Designing an antibody Fv against SplA

An arginine on a surface loop marks the site considered here on SplA, a serine protease from Staphylococcus aureus. Around it lie an aspartate, a loop rich in threonine and glutamate, and a lysine beside a tyrosine. Every structure and effect described here is computed, with no experiment to confirm it.

Target sequence: EKNVKEITDATKEPYNSVVAFVGGTGVVVGKNTIVTNKHIAKSNDIFKNRVSAHHSSKGKGGGNYDVKDIVEYPGKEDLAIVHVHETSTEGLNFNKNVSYTKFADGAKVKDRISVIGYPKGAQTKYKMFESTGTINHISGTFMEFDAYAQPGNSGSPVLNSKHELIGILYAGSGKDESEKNFGVYFTPQLKEFIQNNIEK

Starting Fv: VH: QVQLVQSGAEVKKPGASVKLSCKASGYTFTDHYINWVRQAPGQGLEWIGRIVLKEDYTSYAQKFQGRATLTADESTSTAYMELSSLRSEDTAVYFCARLLAETPGEVLAYWGQGTLVTVSS VL: DIQMTQSPSSLSASVGDRVTITCRASQSIDFFLNWYQQKPGKAPKLLIYAADDLASGVPSRFSGSGSGTDFTLTISSLQPEDFATYYCQQDFTLPWTFGQGTKVEIK

Modelled complex:
């Protein structure tokens, strides 16, 4: 019914840029630098949860990393930066086991998109899924689309057909064909914030 | 193969400090965390903290913050744990341990043989 | 800190018995639960990780189950070498915490 598939091996682009948080998902945008929702970043920092670079049922995982710090976007948008310690608890190097996602120039209504993340999180032992859909509406930093999502997808990258980053999912769910999901659309201002917080 | 060899038993008086060592071999020392865990006689296990030298990064359980100090020496591939202001309750076997690679959690798979520290007056 | 409570604290059993040990977390830890076996004078030995995944070299008579707050270690047919103390440990949130242990003794 929904265009959803399990990604059984997440070791290649774009899947190896998609990280798991407790309760959510994030996307790697540069050295030791992950973008996710503000509420996901805060929770994982407060409780000292680890971040998993990428995880899939058959692929070698990217490692588990301690949060170093977070930078919340000062505006109303549910957006934050998470920096990680480069060495995983298993001895892997974050930057050698992930890809950095590039920003899209922008997006339009009716553009086809994909959402990659960890719906249901621990209930599936962090299986990765990709869902596809179409942008229904864009206004300011708000976007609406019909790609399938569940709890655990908060912070998931929303990618265009070239796998470039349009924004991140933060909320929404429905139960039928009118199902709607919502994301933070990355305007030039939000991209500038993110870019200024990538580790050098 | 991964091997962790710890220093010998220590007897200390209350108020003193102890510094324990854990010599590692069989892997790239600077790239991995070394964890420290203790076990009081007849009691369960208690995590103290961990260190990775590459990042000069340490993390401690709150109970030990301010009393435990973890350090490491790359040239000798040796990790150290110092515990200050010793009390009789600190009498325990202290283990160093390293995680199993490529698992979704933090699984302590490689353990040293343990070092008994006895605190008595 | 997440409190881990094991039950029972000790048990007596005969070779061939089915043994069940439980572990309860003070809050949900999803599947981030490990089981260790420890014999006197030795370091703990990993048995089960991620609630139900058997560690390499561990006999298939050991199994784990559970998620959330309630977890179980089962030994399907107890062998002489299984008389030991067993610990659960959560690796969900720092600090890592262990159960108080369950001693399995010969009857």
């Amino acid at each position: 019914e929904k265009n959803v598939k399990e990604i059984t091996d997440a070791t290649k682009e774009p899947y190896n840029s998609v990280v798991a948080f407790v309760g959510g998902t994030g996307v790697v945008v540069g050295k030791n630098t992950i973008v996710t929702n503000k509420h996901i970043a805060k929770s994982n920092d407060i409780f000292k949860n680890r971040v998993s670079a990428h995880h899939s049922s058959k692929g070698k995982g990217g490692g588990n990393y301690d949060v170093k710090d977070i930078v919340e976007y000062p505006g109303k948008e549910d957006l934050a930066i998470v920096h990680v310690h480069e060495t995983s608890t298993e001895g892997l190097n974050f930057n050698k086991n992930v890809s950095y996602t590039k920003f899209a120039d922008g997006a339009k209504v009716k553009d086809r998109i994909s959402v990659i993340g960890y719906p249901k999180g621990a209930q599936t032992k962090y299986k990765m899924f990709e869902s596809t859909g179409t942008i229904n509406h864009i206004s300011g930093t708000f976007m609406e689309f019909d790609a399938y999502a569940q709890p655990g997808n908060s912070g998931s990258p929303v990618l265009n057909s070239k796998h470039e980053l349009i924004g991140i999912l933060y909320a929404g769910s429905g139960k039928d064909e009118s199902e709607k999901n919502f994301g933070v659309y990355f305007t030039p201002q939000l991209k500038e914030f993110i870019q200024n917080n990538i580790e050098k | 193969q991964v091997q962790l060899v710890q220093s010998g038993a220590e007897v200390k008086k209350p108020g003193a400090s102890v510094k324990l060592s854990c010599k590692a071999s069989g892997y790239t020392f600077t790239d991995h965390y070394i964890n420290w865990v203790r076990q009081a006689p007849g009691q369960g296990l208690e995590w103290i903290g961990r260190i990775v030298l590459k990042e000069d990064y340490t993390s401690y359980a709150q109970k030990f913050q301010g009393r435990a100090t973890l350090t490491a020496d790359e040239s000798t591939s040796t990790a150290y744990m110092e515990l200050s202001s010793l009390r009789s309750e600190d009498t325990a076997v202290y283990f160093c341990a390293r995680l199993l690679a490529e698992t979704p959690g933090e699984v302590l798979a490689y353990w040293g043989q343990g070092t008994l520290v006895t605190v008595s007056s | 800190d997440i409190q881990m409570t094991q039950s029972p604290s000790s048990l007596s059993a005969s070779v061939g018995d089915r043994v069940t040990i439980t572990c309860r977390a003070s809050q949900s830890i999803d599947f981030f639960l490990n089981w260790y076996q420890q014999k006197p004078g030795k370091a703990p030995k990993l048995l089960i990780y991620a609630a139900d995944d058997l560690a390499s070299g561990v006999p298939s008579r050991f199994s784990g189950s559970g998620s959330g707050t309630d977890f179980t270690l089962t030994i399907s047919s107890l062998q002489p070498e299984d008389f030991a103390t067993y610990y659960c440990q959560q690796d969900f949130t720092l600090p890592w915490t262990f159960g108080q242990g369950t001693k399995v003794e010969i009857k």

Binder residues are marked HC for heavy chain or LC for light chain, and unmarked residues belong to SplA. Numbering runs sequentially along each chain. Each step is made on, and compared with, the parent sequence, meaning the best design so far.

What does HC Tyr57Asp do in CDR-H2?

Result: The swap is expected to reduce affinity and is dropped. HC Tyr57 hydrogen-bonds to Asp66 and rests against Asp66 and His85. The variant has no reliable pose, so the cause is uncertain, but aspartate removes the ring and may bring a negative charge near Asp66.

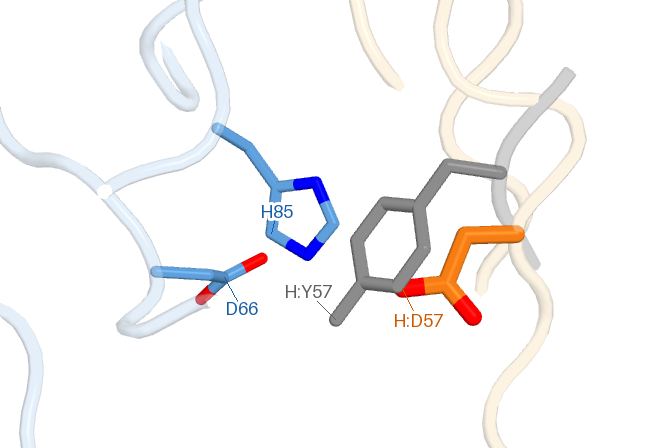
HC Tyr57Asp near Asp66 and His85, with the old side chain gray, the new one orange and SplA residues blue. Here and below, any dashes link polar atoms that lie close in one sampled model; the description keeps to bonds found in a majority of the models.

How does HC Glu55Asp fare in the same loop?

Result: This variant is predicted to bind more weakly, and the parent sequence stands. HC Glu55 lies along His85, Glu86 and Thr87, hydrogen-bonding to the His85 and Thr87 side chains and the Glu86 and Thr87 backbone. Aspartate is one carbon shorter and may not reach them all, though its modelled pose is too uncertain to tell.

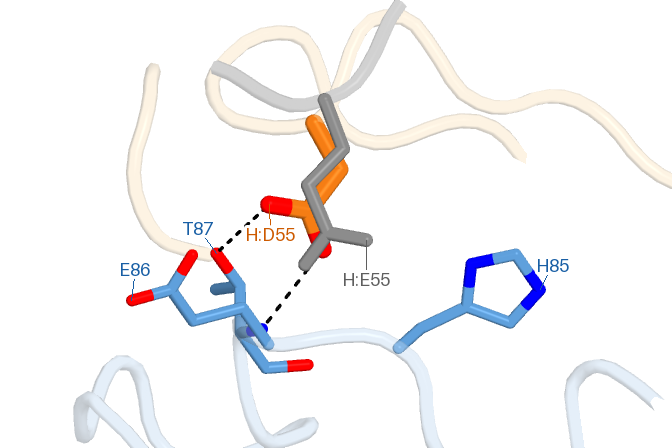
HC Glu55Asp with SplA His85, Glu86 and Thr87.

What comes of HC Val107Ile + LC Asp30Glu?

Result: The pair is expected to enhance affinity greatly, and both swaps enter the parent sequence. In CDR-L1, LC Asp30 touches only Ala122, whereas the longer glutamate also meets Tyr126 and hydrogen-bonds to it. HC position 107, in CDR-H3, has no lasting target contact before or after. Elsewhere, LC Phe32 settles against SplA Arg50 and LC Leu94 forms a backbone hydrogen bond with Lys48, while HC Glu55 loses its packing against Thr87. The added reach is a plausible cause, but neither swap is tested alone.

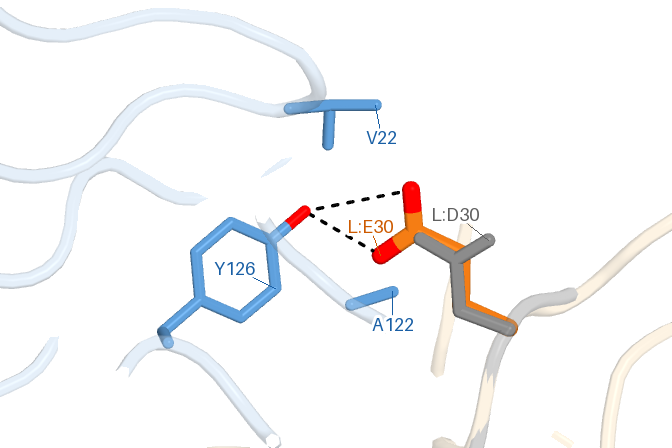
LC Asp30Glu with SplA Val22, Ala122 and Tyr126.

What about HC His32Tyr in CDR-H1?

Result: It is predicted to destabilize the complex severely, so histidine stays. HC His32 only grazes Glu90 and Gly91, and the tyrosine variant cannot be placed with confidence. Such light contact does not explain the size of the loss, although a larger ring may lack room.

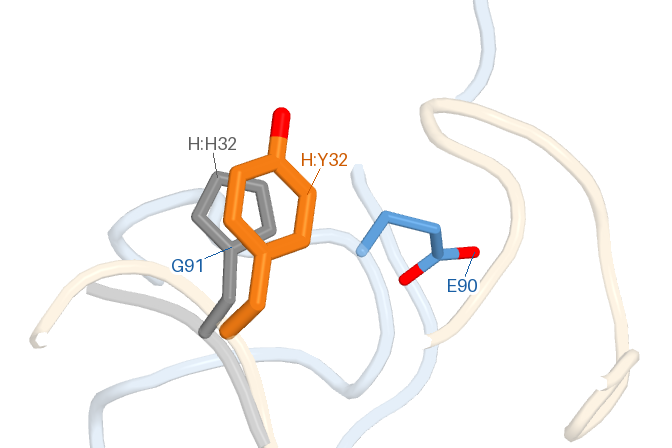
HC His32Tyr with SplA Glu90 and Gly91.

What follows from HC Glu102Met in CDR-H3?

Result: The design is predicted to bind more tightly and becomes the parent sequence. The glutamate's salt bridge to Lys60 disappears, and the uncharged methionine finds no consistent partner. HC Gly105 gains a hydrogen bond from its backbone to Asn64, HC Glu55 regains its packing against Thr87, and LC Glu30 loses its own against Tyr126. The benefit may be indirect, arising from how the loop sits.

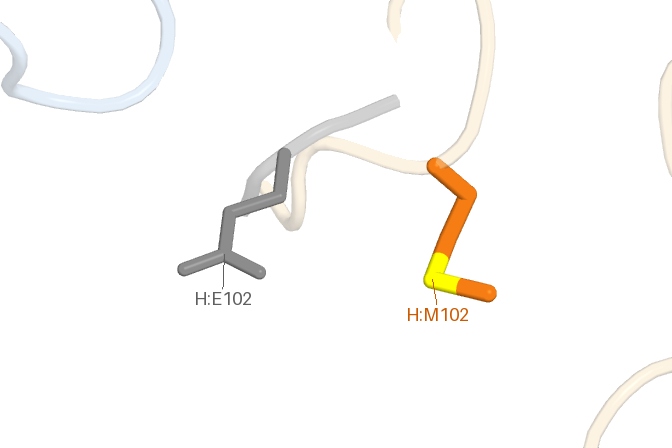
HC Glu102Met, with the old binder laid onto the new pose.

Does LC Phe92Leu matter in CDR-L3?

Result: Predicted affinity is essentially unchanged, and phenylalanine is retained. Both side chains lean on Val22, and the leucine's backbone adds a hydrogen bond to SplA Arg50. A nonpolar side chain seems sufficient here, with or without a ring.

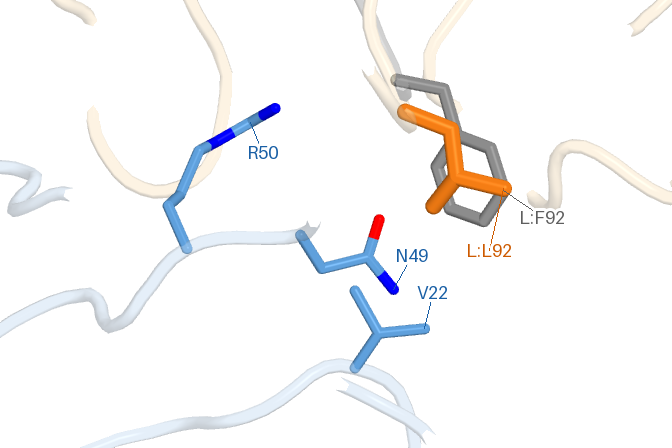
LC Phe92Leu with SplA Val22, Asn49 and Arg50.

What is the effect of HC Leu108Val in CDR-H3?

Result: The swap is predicted to stabilize the complex and is carried forward. Neither residue holds a contact with SplA, but the pose shifts. HC Leu100 now lies against Glu90, HC Met102 forms a backbone-to-backbone hydrogen bond with it, and HC His32 moves its hydrogen bond from the backbone of Glu90 to that of Gly91. Packing is lost between HC Glu55 and Thr87, and between HC Leu99 and Thr89. The smaller, branched valine may act by reseating the loop.

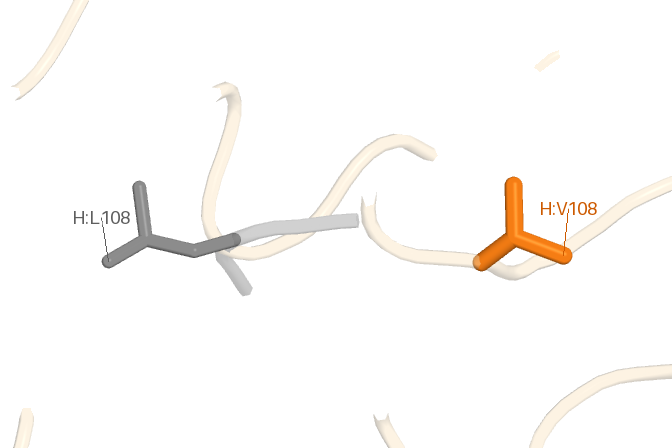
HC Leu108Val, with the old binder superimposed on the new pose.

How does the complex respond to HC Arg50Ser in CDR-H2?

Result: Weaker binding is predicted, and the swap is set aside. HC Arg50 forms a salt bridge with Asp66, which the short, neutral serine cannot replace. Around SplA's own Arg50, LC Asp91 gains a salt bridge and a backbone hydrogen bond, and LC Trp96 takes over packing from LC Phe92. These gains apparently fail to offset the lost charge pair.

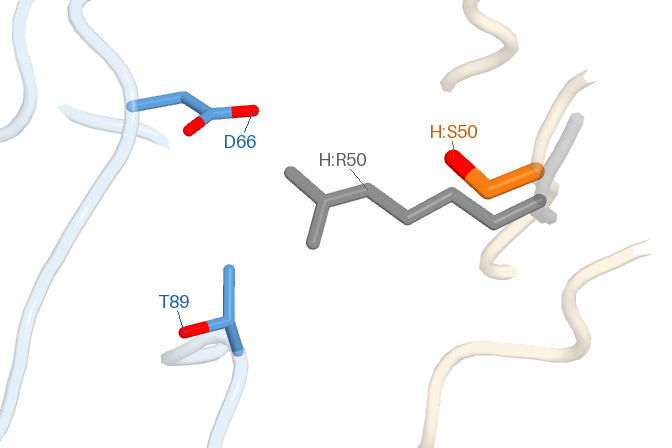
HC Arg50Ser with SplA Asp66 and Thr89.

What happens with LC Asp53Arg in CDR-L2?

Result: This charge reversal is expected to reduce affinity and is not kept. The aspartate only brushes Lys125, while arginine makes no stable contact, and the backbone of LC Ala50 loses its hydrogen bond to Lys125. A positive charge may push that lysine away.

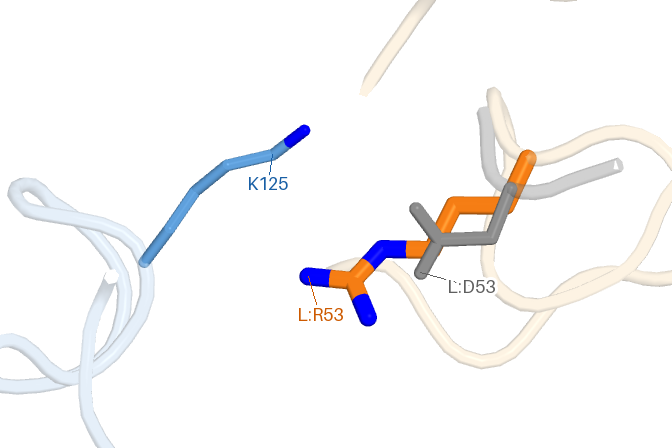
LC Asp53Arg with SplA Lys125.

Where does LC Phe32Tyr + LC Asp91Asn lead?

Result: The variant is predicted to bind about as tightly as the parent sequence, which stays. In CDR-L1, tyrosine keeps the ring's contact with SplA Arg50 and adds hydrogen bonds to it and Ser52. In CDR-L3, LC position 91 trades a faint contact with Thr89 for a backbone hydrogen bond to SplA Arg50. LC Thr93 loses its bond to the Phe47 backbone. The new bonds may only repay that loss and the cost of displacing water.

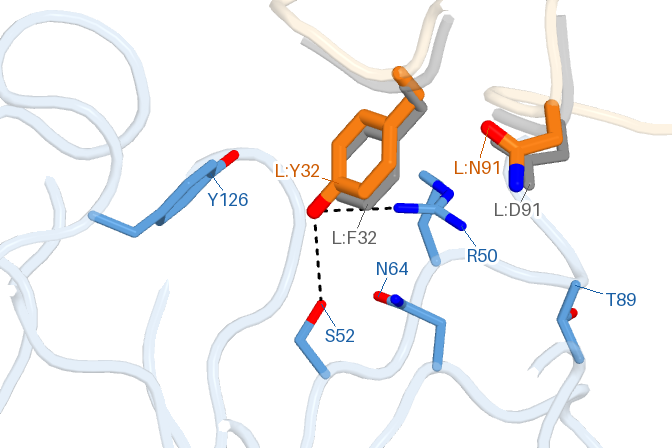
LC Phe32Tyr + LC Asp91Asn with SplA Arg50, Ser52, Asn64, Thr89 and Tyr126.

What does LC Asp52Gly do in CDR-L2?

Result: No clear change in affinity is expected, and aspartate remains. Glycine gives up the salt bridge to Lys125, and the bond from LC Thr93 to the Phe47 backbone also goes. This bridge seems to contribute little, as is common for charge pairs exposed to water.

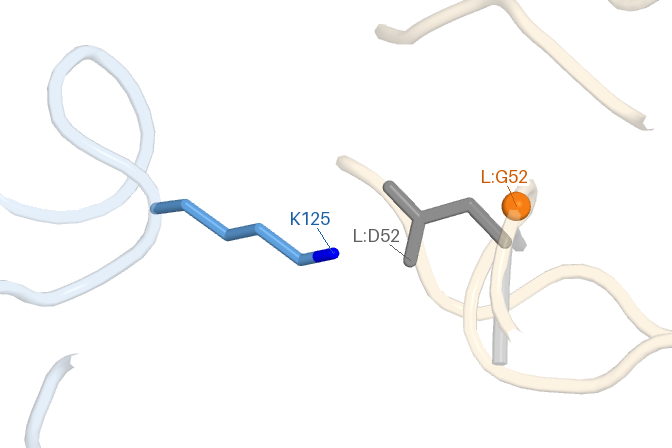
LC Asp52Gly with SplA Lys125.

How does HC Arg50Ser + LC Asp52His compare?

Result: Together they are predicted to destabilize the complex, and neither is adopted. The salt bridges to Asp66 and Lys125 vanish, as do the contacts of HC His32 with the Gly91 backbone, LC Phe32 with SplA Arg50, and LC Ala50 with Lys125. LC Phe31 picks up His55, and CDR-L3 gains backbone bonds with SplA Lys48 and Arg50. HC Arg50Ser is unfavorable alone, so it could account for the outcome.

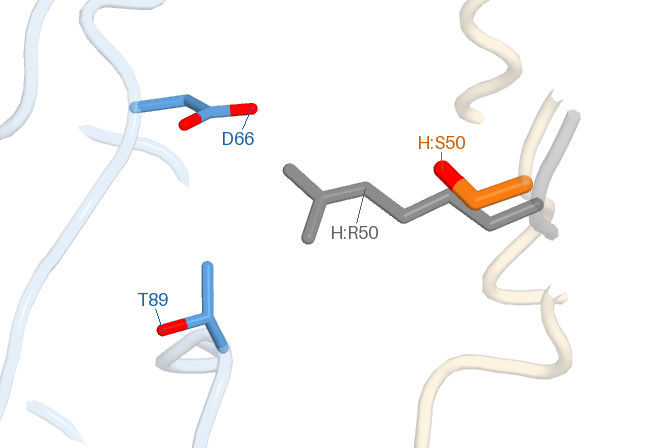
HC Arg50Ser in this pair, with SplA Asp66 and Thr89.

What about HC Tyr33Asn in CDR-H1?

Result: The design is predicted to bind far more weakly, so tyrosine stays. Its ring lies against Thr87 and Ser88, whereas asparagine offers only a hydrogen bond to the Ser88 backbone. Hydrogen bonds from HC Glu55 to Thr87 and from LC Thr93 to the Phe47 backbone are also lost. The broad ring probably supplies a fit that a small polar group cannot.

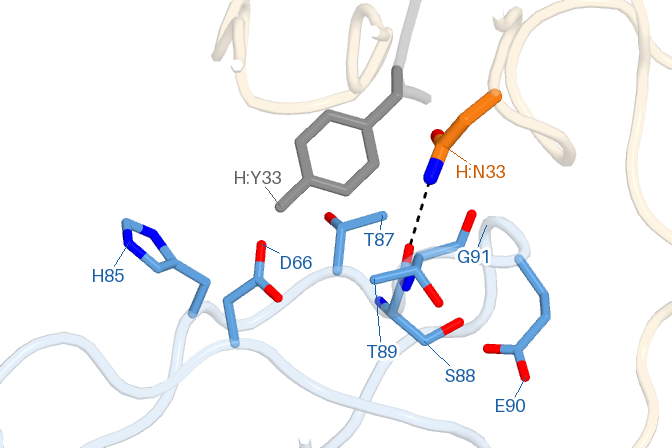
HC Tyr33Asn with SplA Asp66, His85 and the stretch from Thr87 to Gly91.

What comes of HC Glu55Asp + LC Asp52Glu?

Result: The combination is expected to reduce affinity sharply and is discarded. HC Asp55 still touches His85 and Glu86 and bonds to the Glu86 backbone, but loses the hydrogen bonds to His85 and Thr87. LC Glu52 preserves the salt bridge to Lys125, although LC Ala50 loses its bond to that lysine. Since HC Glu55Asp alone is unfavorable in the starting design, shorter reach is a likely cause, and the LC swap may add to it.

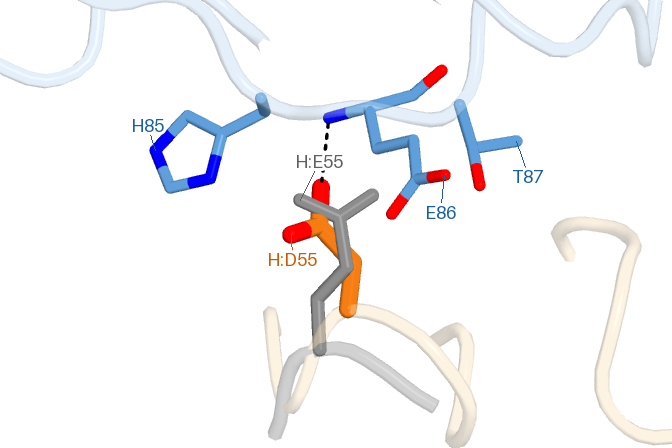
HC Glu55Asp in this pair, with SplA His85, Glu86 and Thr87.

How does HC Tyr57Phe fare in CDR-H2?

Result: The complex is predicted to be about equally stable, and the parent sequence stands. Phenylalanine loses the hydrogen bond to Asp66 but still rests against Asp66 and His85. Taken with the aspartate swap at this position, this suggests that the ring matters more than its hydroxyl.

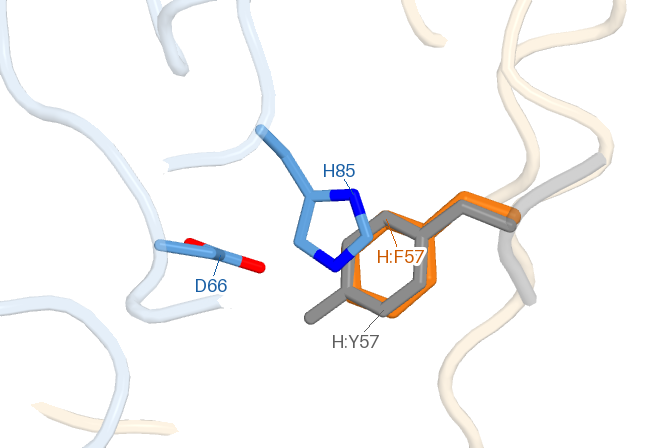
HC Tyr57Phe with SplA Asp66 and His85.

The best design carries HC Glu102Met + HC Val107Ile + HC Leu108Val + LC Asp30Glu. It is predicted to bind far more tightly than the starting Fv, with a confidently modelled interface.

Final Fv: VH: QVQLVQSGAEVKKPGASVKLSCKASGYTFTDHYINWVRQAPGQGLEWIGRIVLKEDYTSYAQKFQGRATLTADESTSTAYMELSSLRSEDTAVYFCARLLAMTPGEIVAYWGQGTLVTVSS VL: DIQMTQSPSSLSASVGDRVTITCRASQSIEFFLNWYQQKPGKAPKLLIYAADDLASGVPSRFSGSGSGTDFTLTISSLQPEDFATYYCQQDFTLPWTFGQGTKVEIK

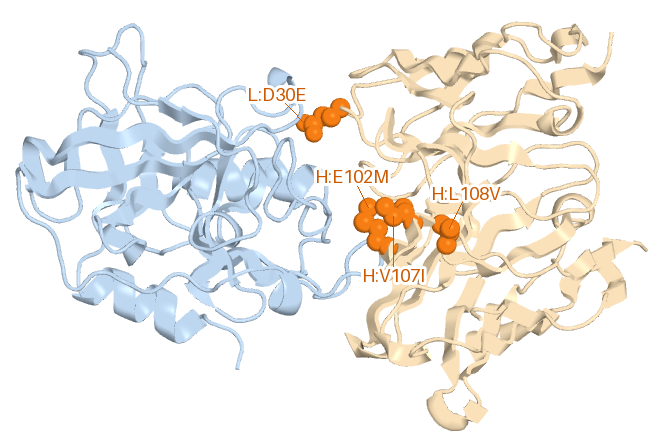
The whole final complex, with SplA pale blue, the binder pale orange and the side chains that differ from the start as orange spheres.

What does SplA want from a binder? On the heavy chain, the predictions favor tyrosine at HC 33 against Thr87 and Ser88, a glutamate at HC 55 long enough to bond with His85 and Thr87, arginine at HC 50 opposite Asp66, and an aromatic ring at HC 57. Histidine is preferred to tyrosine at HC 32. In CDR-H3 they favor methionine at HC 102 and valine at HC 108, perhaps for how the loop then sits against Glu90.

On the light chain, they favor glutamate at LC 30, introduced together with isoleucine at HC 107. In the final model it reaches Tyr126 and forms a salt bridge with SplA Arg50. Phenylalanine or leucine serves at LC 92, and the acid at LC 52 appears dispensable.

The predictions argue against small polar replacements for the rings at HC 33 and HC 57, a shorter acid at HC 55, serine at HC 50 and arginine at LC 53 near Lys125. Extra hydrogen bonds alone are not enough to raise predicted affinity.